# Substitutions in an antibody Fv against a Xanthomonadaceae DNA-binding protein

The target was a DNA-binding protein from Xanthomonadaceae: MQQPAPGLDLNRKVRAAFIAQGTTLKGWCRDNDIRFSNARECLIGSRNGPKSQALRARIIKASGMRAAA

Starting Fv, with heavy (HC) and light (LC) chains each numbered sequentially: VH: QVQLVQSGAEVKKPGSSVKVSCKASGGTSSIRIISWVRQAPGQGLEWMGWITLYNGKTNYAQKFQGRVIITADESSNTAYMELNSLKSEDTAVYYCAKNSLYDYSGGEFDVVFALDIWGQGTMVTVSS VL: DIVLTQTPLSLPVSLGDQASISCRSSQSDDYLEDDNNLHWYLQKPGQSPKLLIYKVSNRFSGVPDRFSGSGSGTDFTLKISRVEAEDLGVYFCSQPGGYLRTTFGAGTKLELK

Co-folded model of the target and the binder:
């Protein structure tokens, strides 16, 4: 499965996917001991090292967002 | 365009229950979250809770926890709000409303959690 | 949960007046990742509420440009540059709080003197 490109669009889609589940990205981060700023930065792409790439993938999976083709 | 049409007015006795329906029509494919809001005569708006159609999860205002049950039937595009153990102070107009998830300015995704489409309201009167 | 405090609760006006309505939020935490999910609704007499302004300053479809919203943090304002008869009714501010639990202000009744 090809990982979606980081950016503002990915961040917005992930946030919408969490809301559709009845939670928020910030709420999910709190429940999983993840700093919200780290989550946002990895989704936008301002952080893109190996840890950020792993976190991005984890967040996308948790959100239920479908990967872009 | 989405429309939300609610069931008709009801008169109930104290101690009974009421179940109000909210049927969505007209382009319902993007409806994800339905909220219920009530308004007692001459009073303001009071949010009661919502249901997400994604997985049936609900969230209720603390005041109504234990008395309200919100459900949905996706096959009929209908949400329901049941309020139990009715009291005279539950006399109100009950509204359903759709929560928006996206910006209305077109072309870009942005997260909006506002009540953009409202039903016509259902008057519930609780009297002995 | 968030408490939204609206002032004034009643705002008598003459047609053509400028009107200003304030909403103050008790929330220090924004679960939607931006602190701009403050919305305004208008309920005209005998009608359901209708969305007027979303995310502080964005007019909903069909809302005239005499309506404007502003603010940040905990302090928000709705302005009407020239009140028309169709603008009369009760204005509510609203904000989704933690866990997307919506709160409404008590309302501001815009009415003729």
């Amino acid at each position: 499965m090809q990982q979606p490109a980081p950016g503002l669009d990915l961040n917005r889609k992930v946030r919408a996917a969490f809301i559709a589940q009845g939670t928020t990205l910030k709420g999910w981060c709190r429940d999983n001991d993840i700093r919200f700023s780290n989550a946002r930065e990895c989704l936008i792409g301002s952080r893109n090292g190996p840890k950020s790439q792993a976190l991005r993938a984890r967040i996308i999976k948790a959100s239920g967002m479908r990967a872009a083709a | 365009q989405v429309q939300l049409v609610q069931s008709g007015a009801e008169v109930k006795k104290p101690g009974s229950s009421v179940k109000v329906s909210c049927k969505a029509s007209g382009g319902t494919s993007s409806i994800r979250i339905i909220s219920w809001v009530r308004q007692a005569p001459g009073q303001g708006l009071e949010w009661m809770g919502w249901i997400t159609l994604y997985n049936g999860k609900t969230n209720y205002a603390q005041k109504f926890q234990g008395r309200v049950i919100i459900t949905a039937d996706e096959s009929s595009n209908t949400a329901y709000m049941e309020l139990n153990s009715l009291k005279s102070e539950d006399t109100a107009v009950y509204y359903c409303a759709k929560n928006s998830l996206y910006d209305y300015s077109g072309g870009e995704f942005d997260v909006v959690f506002a009540l953009d489409i409202w039903g016509q309201g259902t008057m519930v009167t609780v009297s002995s | 949960d968030i408490v939204l405090t609206q002032t004034p609760l009643s705002l008598p006006v003459s047609l053509g007046d400028q009107a200003s309505i304030s909403c103050r939020s008790s929330q220090s935490d924004d679960y939607l990742e931006d602190d701009n999910n403050l919305h305004w609704y208008l309920q005209k007499p005998g009608q359901s509420p209708k969305l007027l302004i979303y995310k502080v300053s964005n007019r909903f479809s069909g809302v005239p440009d005499r309506f404007s919203g502003s603010g940040s943090g905990t302090d928000f304002t709705l302005k009407i540059s020239r009140v028309e008869a169709e603008d009369l009714g009760v204005y509510f501010c609203s904000q989704p709080g933690g866990y997307l639990r919506t709160t409404f202000g008590a309302g501001t009744k815009l009415e003729l003197k």

Every binding verdict is a prediction from a modeled interface, with structures and outcomes computed rather than measured.

## 1. HC F109→Y / HC F113→H

HC F109, in CDR-H3, lay against target R12 and K13 and hydrogen-bonded to R12 through its backbone, while HC F113 contacted target I19. This variant was expected to bind less avidly than the starting Fv, which remained the working design. No reliable binding geometry emerged. A polar histidine may have suited I19 poorly, but the two substitutions were not separated.

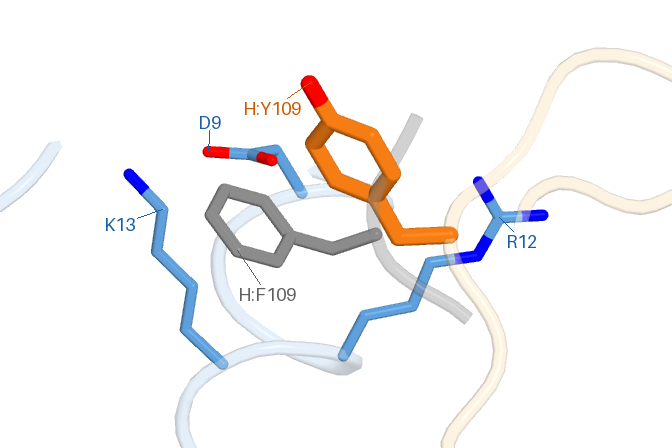
HC F109→Y overlaid on the earlier design's pose, with the old side chain gray, the new one orange and target D9, R12 and K13 blue. Dashes in these pictures mark polar contacts in a single prediction; the description keeps to bonds found in a majority of the models.

## 2. HC F109→L

Leucine replaced the aromatic ring that rested on target R12 and K13. According to the model, this likely had no appreciable effect on binding, and it was not adopted. Leucine preserved both contacts and the backbone hydrogen bond to R12, suggesting that the ring was dispensable.

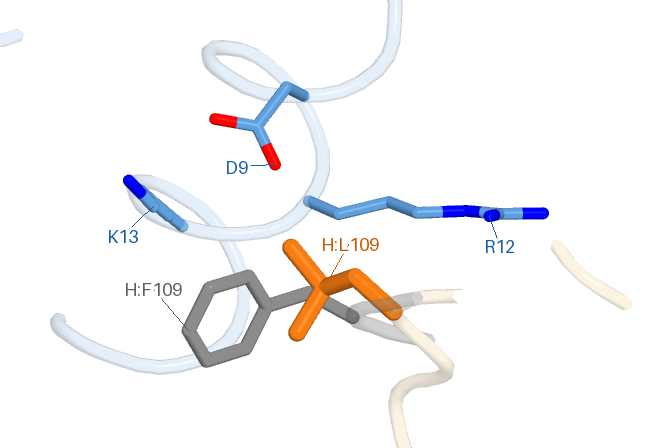
HC F109→L beside target D9, R12 and K13.

## 3. LC Y99→E

LC Y99, in CDR-L3, lay against target R30 and hydrogen-bonded to it. Glutamate was predicted to render the Fv more potent at binding, and this variant became the working design. The new side chain only grazed R30, so direct contacts did not explain the gain. Longer-range attraction between the carboxylate and the arginine was one possible cause.

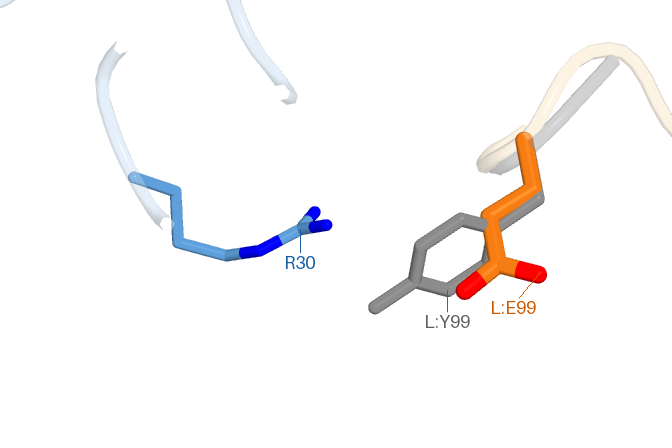
LC Y99→E beside target R30.

## 4. HC Y54→W / LC E33→Y

HC Y54, in CDR-H2, contacted target Q21. LC E33, in CDR-L1, lay against target R15 and F36, formed a salt bridge with R15 and hydrogen-bonded to the K26 backbone. With both substitutions in place, predicted engagement was far worse than with the working design, which was retained. The variant could not be placed on the target with confidence. Tyrosine cannot form the salt bridge, and either larger side chain might have crowded the interface.

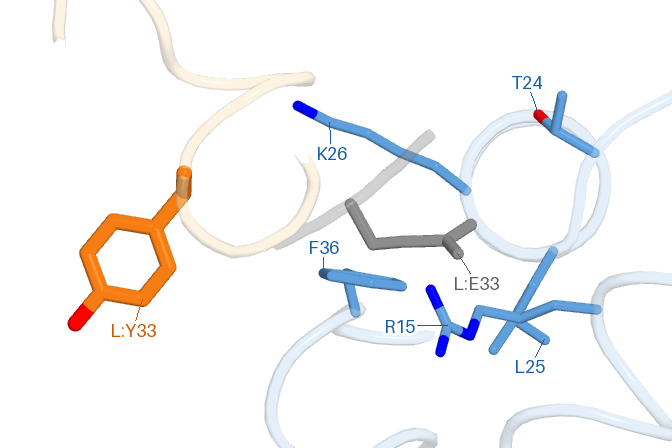
LC E33→Y overlaid on the earlier design's pose, with target R15, T24, L25, K26 and F36.

## 5. HC R32→Y / HC V111→P

HC R32, in CDR-H1, made marginal contact with target A20, and HC V111, in CDR-H3, rested on target R12 and R15. The computed verdict was neutral, and neither substitution was kept. Tyrosine settled against A20, while proline retained valine's partners and added target A16 and I19. The broader contact brought no evident benefit, although opposing effects could have cancelled.

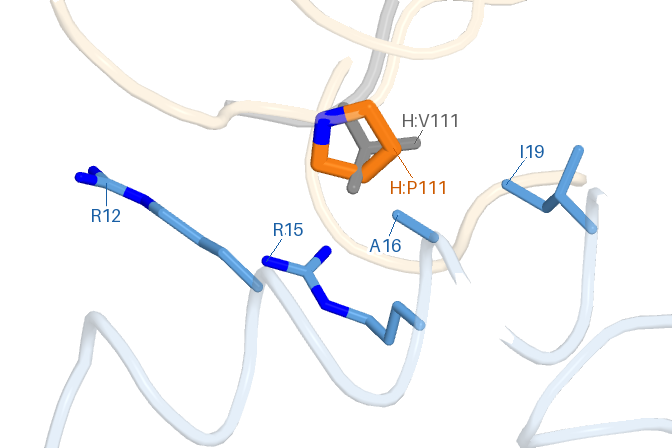
HC V111→P with target R12, R15, A16 and I19.

## 6. HC W50→V

HC W50, in CDR-H2, lay against target G22. The valine variant was expected to bind far less avidly than the working design and was discarded. Valine made no persistent target contact. HC T52 and HC N55 gained contacts with target G22 and Q21, respectively, but hydrogen bonds to target A20 and R12 disappeared, as did the contact between LC L100 and target T24. Because glycine has no side chain, a large partner was probably needed to reach it.

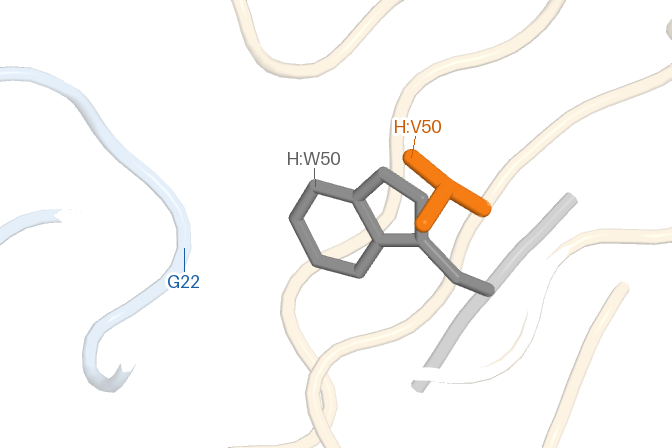
HC W50→V beside target G22.

## 7. LC L100→A

LC L100, in CDR-L3, fitted against target I19, G22 and T24. The model indicated that alanine likely diminished binding greatly, so leucine stayed. Alanine only brushed I19 and T24, and the Fv shifted. The LC G98 backbone gained a hydrogen bond to T24, but HC K57 lost its hold on G22 and HC V111 left target R15. Leucine's nonpolar bulk probably helped to seat the surrounding loops.

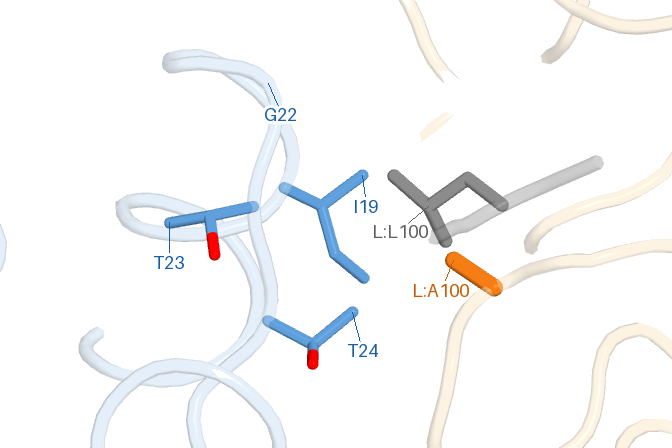
LC L100→A with target I19, G22, T23 and T24.

## 8. HC K57→Q / HC F109→Q

HC K57, in CDR-H2, lay against target G22 and hydrogen-bonded to its backbone. In the working design, HC F109 contacted target R12, K13 and A16. The pair rendered the Fv far less potent in predicted binding and was dropped. HC Q57 merely skimmed target Q21, and HC Q109 kept only the backbone bond to R12. Since position 109 had tolerated leucine, losing the G22 interaction seemed the likelier cause, though this variant did not isolate it.

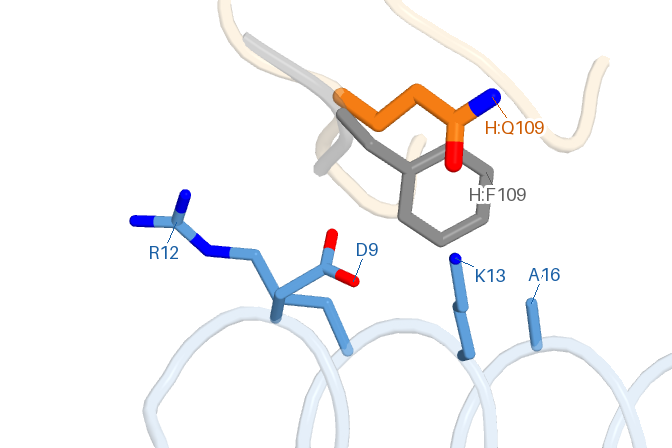
HC F109→Q with target D9, R12, K13 and A16.

## 9. HC L101→Y

HC L101, in CDR-H3, covered target I19 and A20. With tyrosine in place, modeled engagement was about as good as with the working design, which stayed unchanged. The ring contacted target A16 and A20, and HC R32 also closed onto A20. One set of contacts on this nonpolar helix face apparently compensated for another.

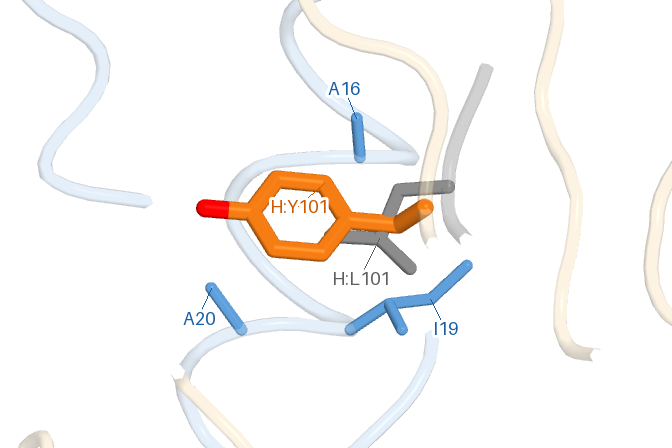
HC L101→Y with target A16, I19 and A20.

## 10. HC K57→F

The lysine that hydrogen-bonded to the target G22 backbone was replaced on its own. The computed verdict was a large loss, and lysine was retained. Modeling gave no dependable arrangement of the complex. Phenylalanine's side chain cannot donate a hydrogen bond to a backbone carbonyl, which plausibly explained the result, and its rigid ring may also have fitted poorly.

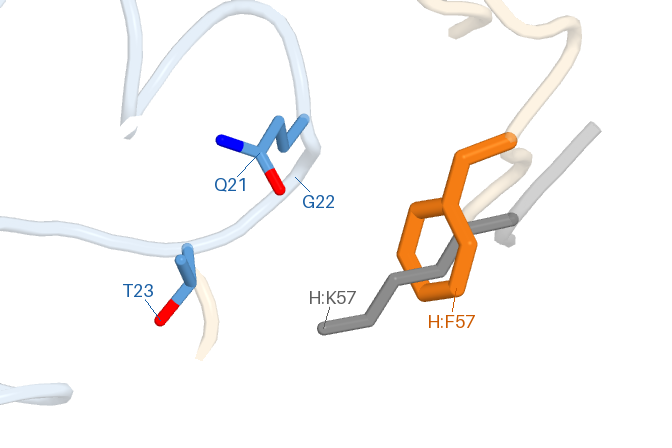
HC K57→F with target Q21, G22 and T23.

## 11. HC F113→K

HC F113, in CDR-H3, made a hydrophobic contact with target I19. The lysine variant was predicted to bind far less avidly than the working design and was set aside. Its position on the target was too uncertain to assign contacts. Burying a charge against isoleucine would probably be costly, consistent with the predicted decline of the variant carrying histidine here.

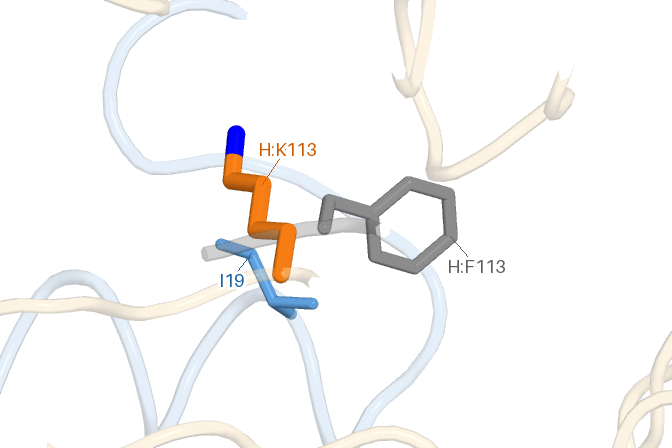
HC F113→K beside target I19.

## 12. HC V111→Y / LC L100→M

HC V111 touched target R12 and R15, while LC L100 touched target I19, G22 and T24. By the model's account, the pair likely diminished binding, and it was not carried forward. Tyrosine contacted R15 and I19, and methionine exchanged T24 for target T23. HC N55 gained a hydrogen bond to the target Q21 backbone, but HC F109 lost R12 and LC L32 lost a backbone bond to R15. Either change in shape could have disturbed the fit.

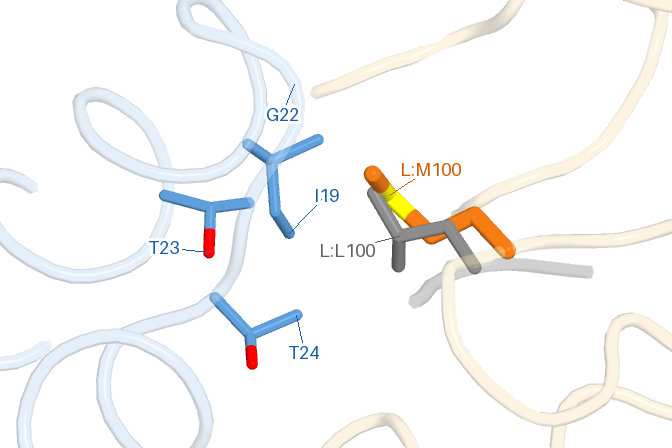
LC L100→M with target I19, G22, T23 and T24.

## 13. HC Y54→T / HC F109→E

HC Y54 rested on target Q21, and HC F109 on target R12, K13 and A16. The substitutions were predicted to leave the Fv about equally potent at binding, and neither was adopted. Threonine hydrogen-bonded to the target A20 backbone in place of HC T52, and HC N55 bonded to the Q21 backbone. Glutamate scarcely reached R12 and K13, and the backbone bond to R12 was gone. The contacts at position 109 therefore appeared either minor or replaceable.

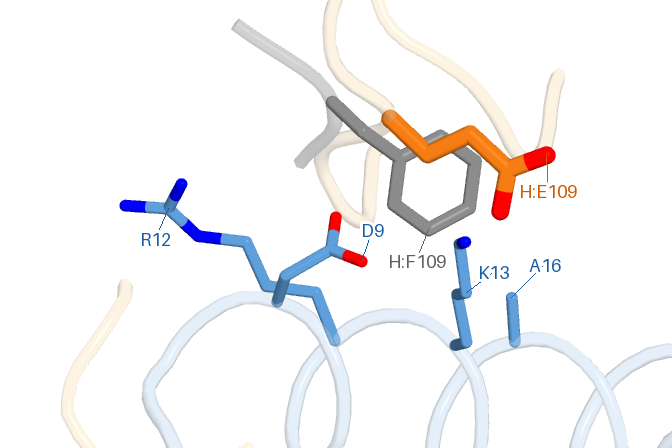
HC F109→E with target D9, R12, K13 and A16.

## 14. HC T52→V / LC G98→D

HC T52, in CDR-H2, hydrogen-bonded to the target A20 backbone, whereas LC G98, in CDR-L3, had no stable target contact. With both substitutions in place, predicted engagement improved, and this variant became the working design.

Aspartate formed a salt bridge with target R30, and neighboring LC E99 gained hydrogen bonds to target T23 and T24. Valine gave up the A20 bond and only lightly touched target A20, Q21 and G22. HC Y54 left Q21, while HC N55 bonded to its backbone. The new charge pairing was a plausible source of the gain, but neither substitution was tested alone.

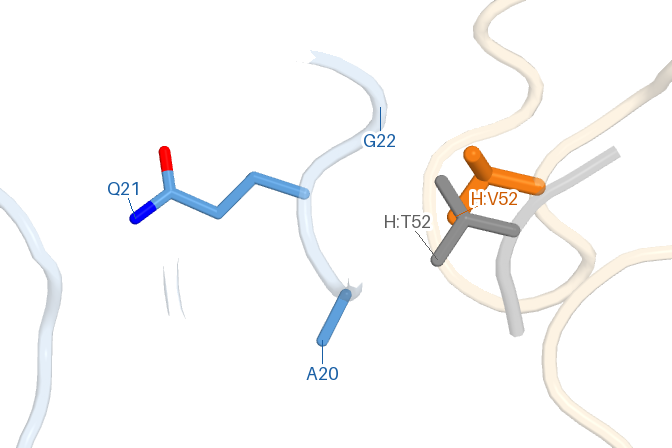
HC T52→V with target A20, Q21 and G22.

## 15. HC K57→P / LC D35→I

HC K57 held the target G22 backbone, and LC D35, in CDR-L1, formed salt bridges with target R12 and R15. The predicted verdict was a large loss, leaving the working design unchanged. Proline made only glancing contact with target Q21 and G22, and isoleucine had no lasting partner. HC N55, HC L101 and LC E99 also lost interactions with target Q21, A20 and T23, respectively. Removing two polar anchors probably loosened the interface, though their separate contributions were unknown.

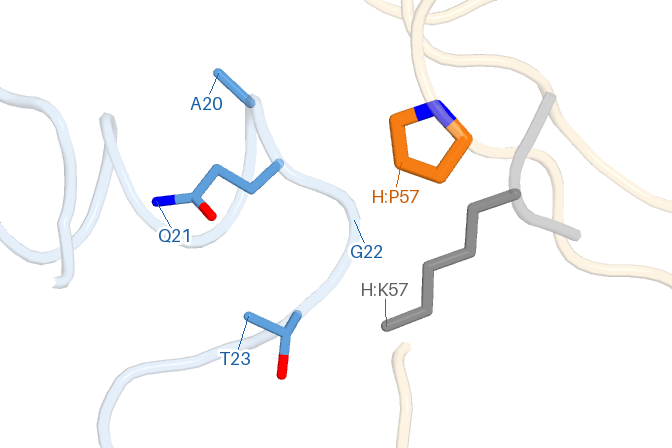
HC K57→P with target A20, Q21, G22 and T23.

## Final design and target preferences

The best design was variant 14, carrying HC T52→V / LC G98→D / LC Y99→E. It was predicted to bind far better than the starting Fv, with moderate confidence in the modeled interface.

Final sequence: VH: QVQLVQSGAEVKKPGSSVKVSCKASGGTSSIRIISWVRQAPGQGLEWMGWIVLYNGKTNYAQKFQGRVIITADESSNTAYMELNSLKSEDTAVYYCAKNSLYDYSGGEFDVVFALDIWGQGTMVTVSS VL: DIVLTQTPLSLPVSLGDQASISCRSSQSDDYLEDDNNLHWYLQKPGQSPKLLIYKVSNRFSGVPDRFSGSGSGTDFTLKISRVEAEDLGVYFCSQPGDELRTTFGAGTKLELK

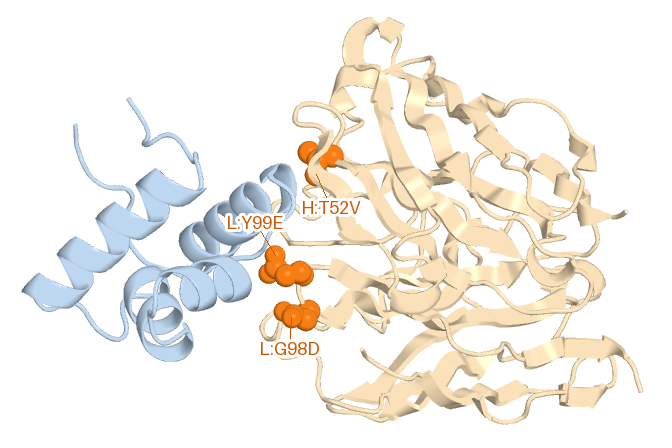
The final complex, with the target pale blue, the binder pale orange and side chains that differ from the start as orange spheres.

The predictions favored acidic light-chain residues facing the target's arginines. In the final model, LC D98 and LC E99 paired with target R30, LC D35 with target R12 and R15, and LC E33 and LC D34 with target R40. Both improved variants added an acid near R30, while both that removed a CDR-L1 acid, each alongside another substitution, fared far worse.

Around target I19 and G22, the predictions favored substantial nonpolar side chains at HC W50, HC F113 and LC L100, together with HC K57 as a hydrogen-bond donor to the G22 backbone. HC F109 tolerated leucine and HC L101 tolerated tyrosine, without benefit. The changes to avoid, by the same predictions, were shrinking HC W50 or LC L100, placing a positive charge at HC F113, replacing HC K57 and, less certainly, removing the acids at LC E33 or LC D35.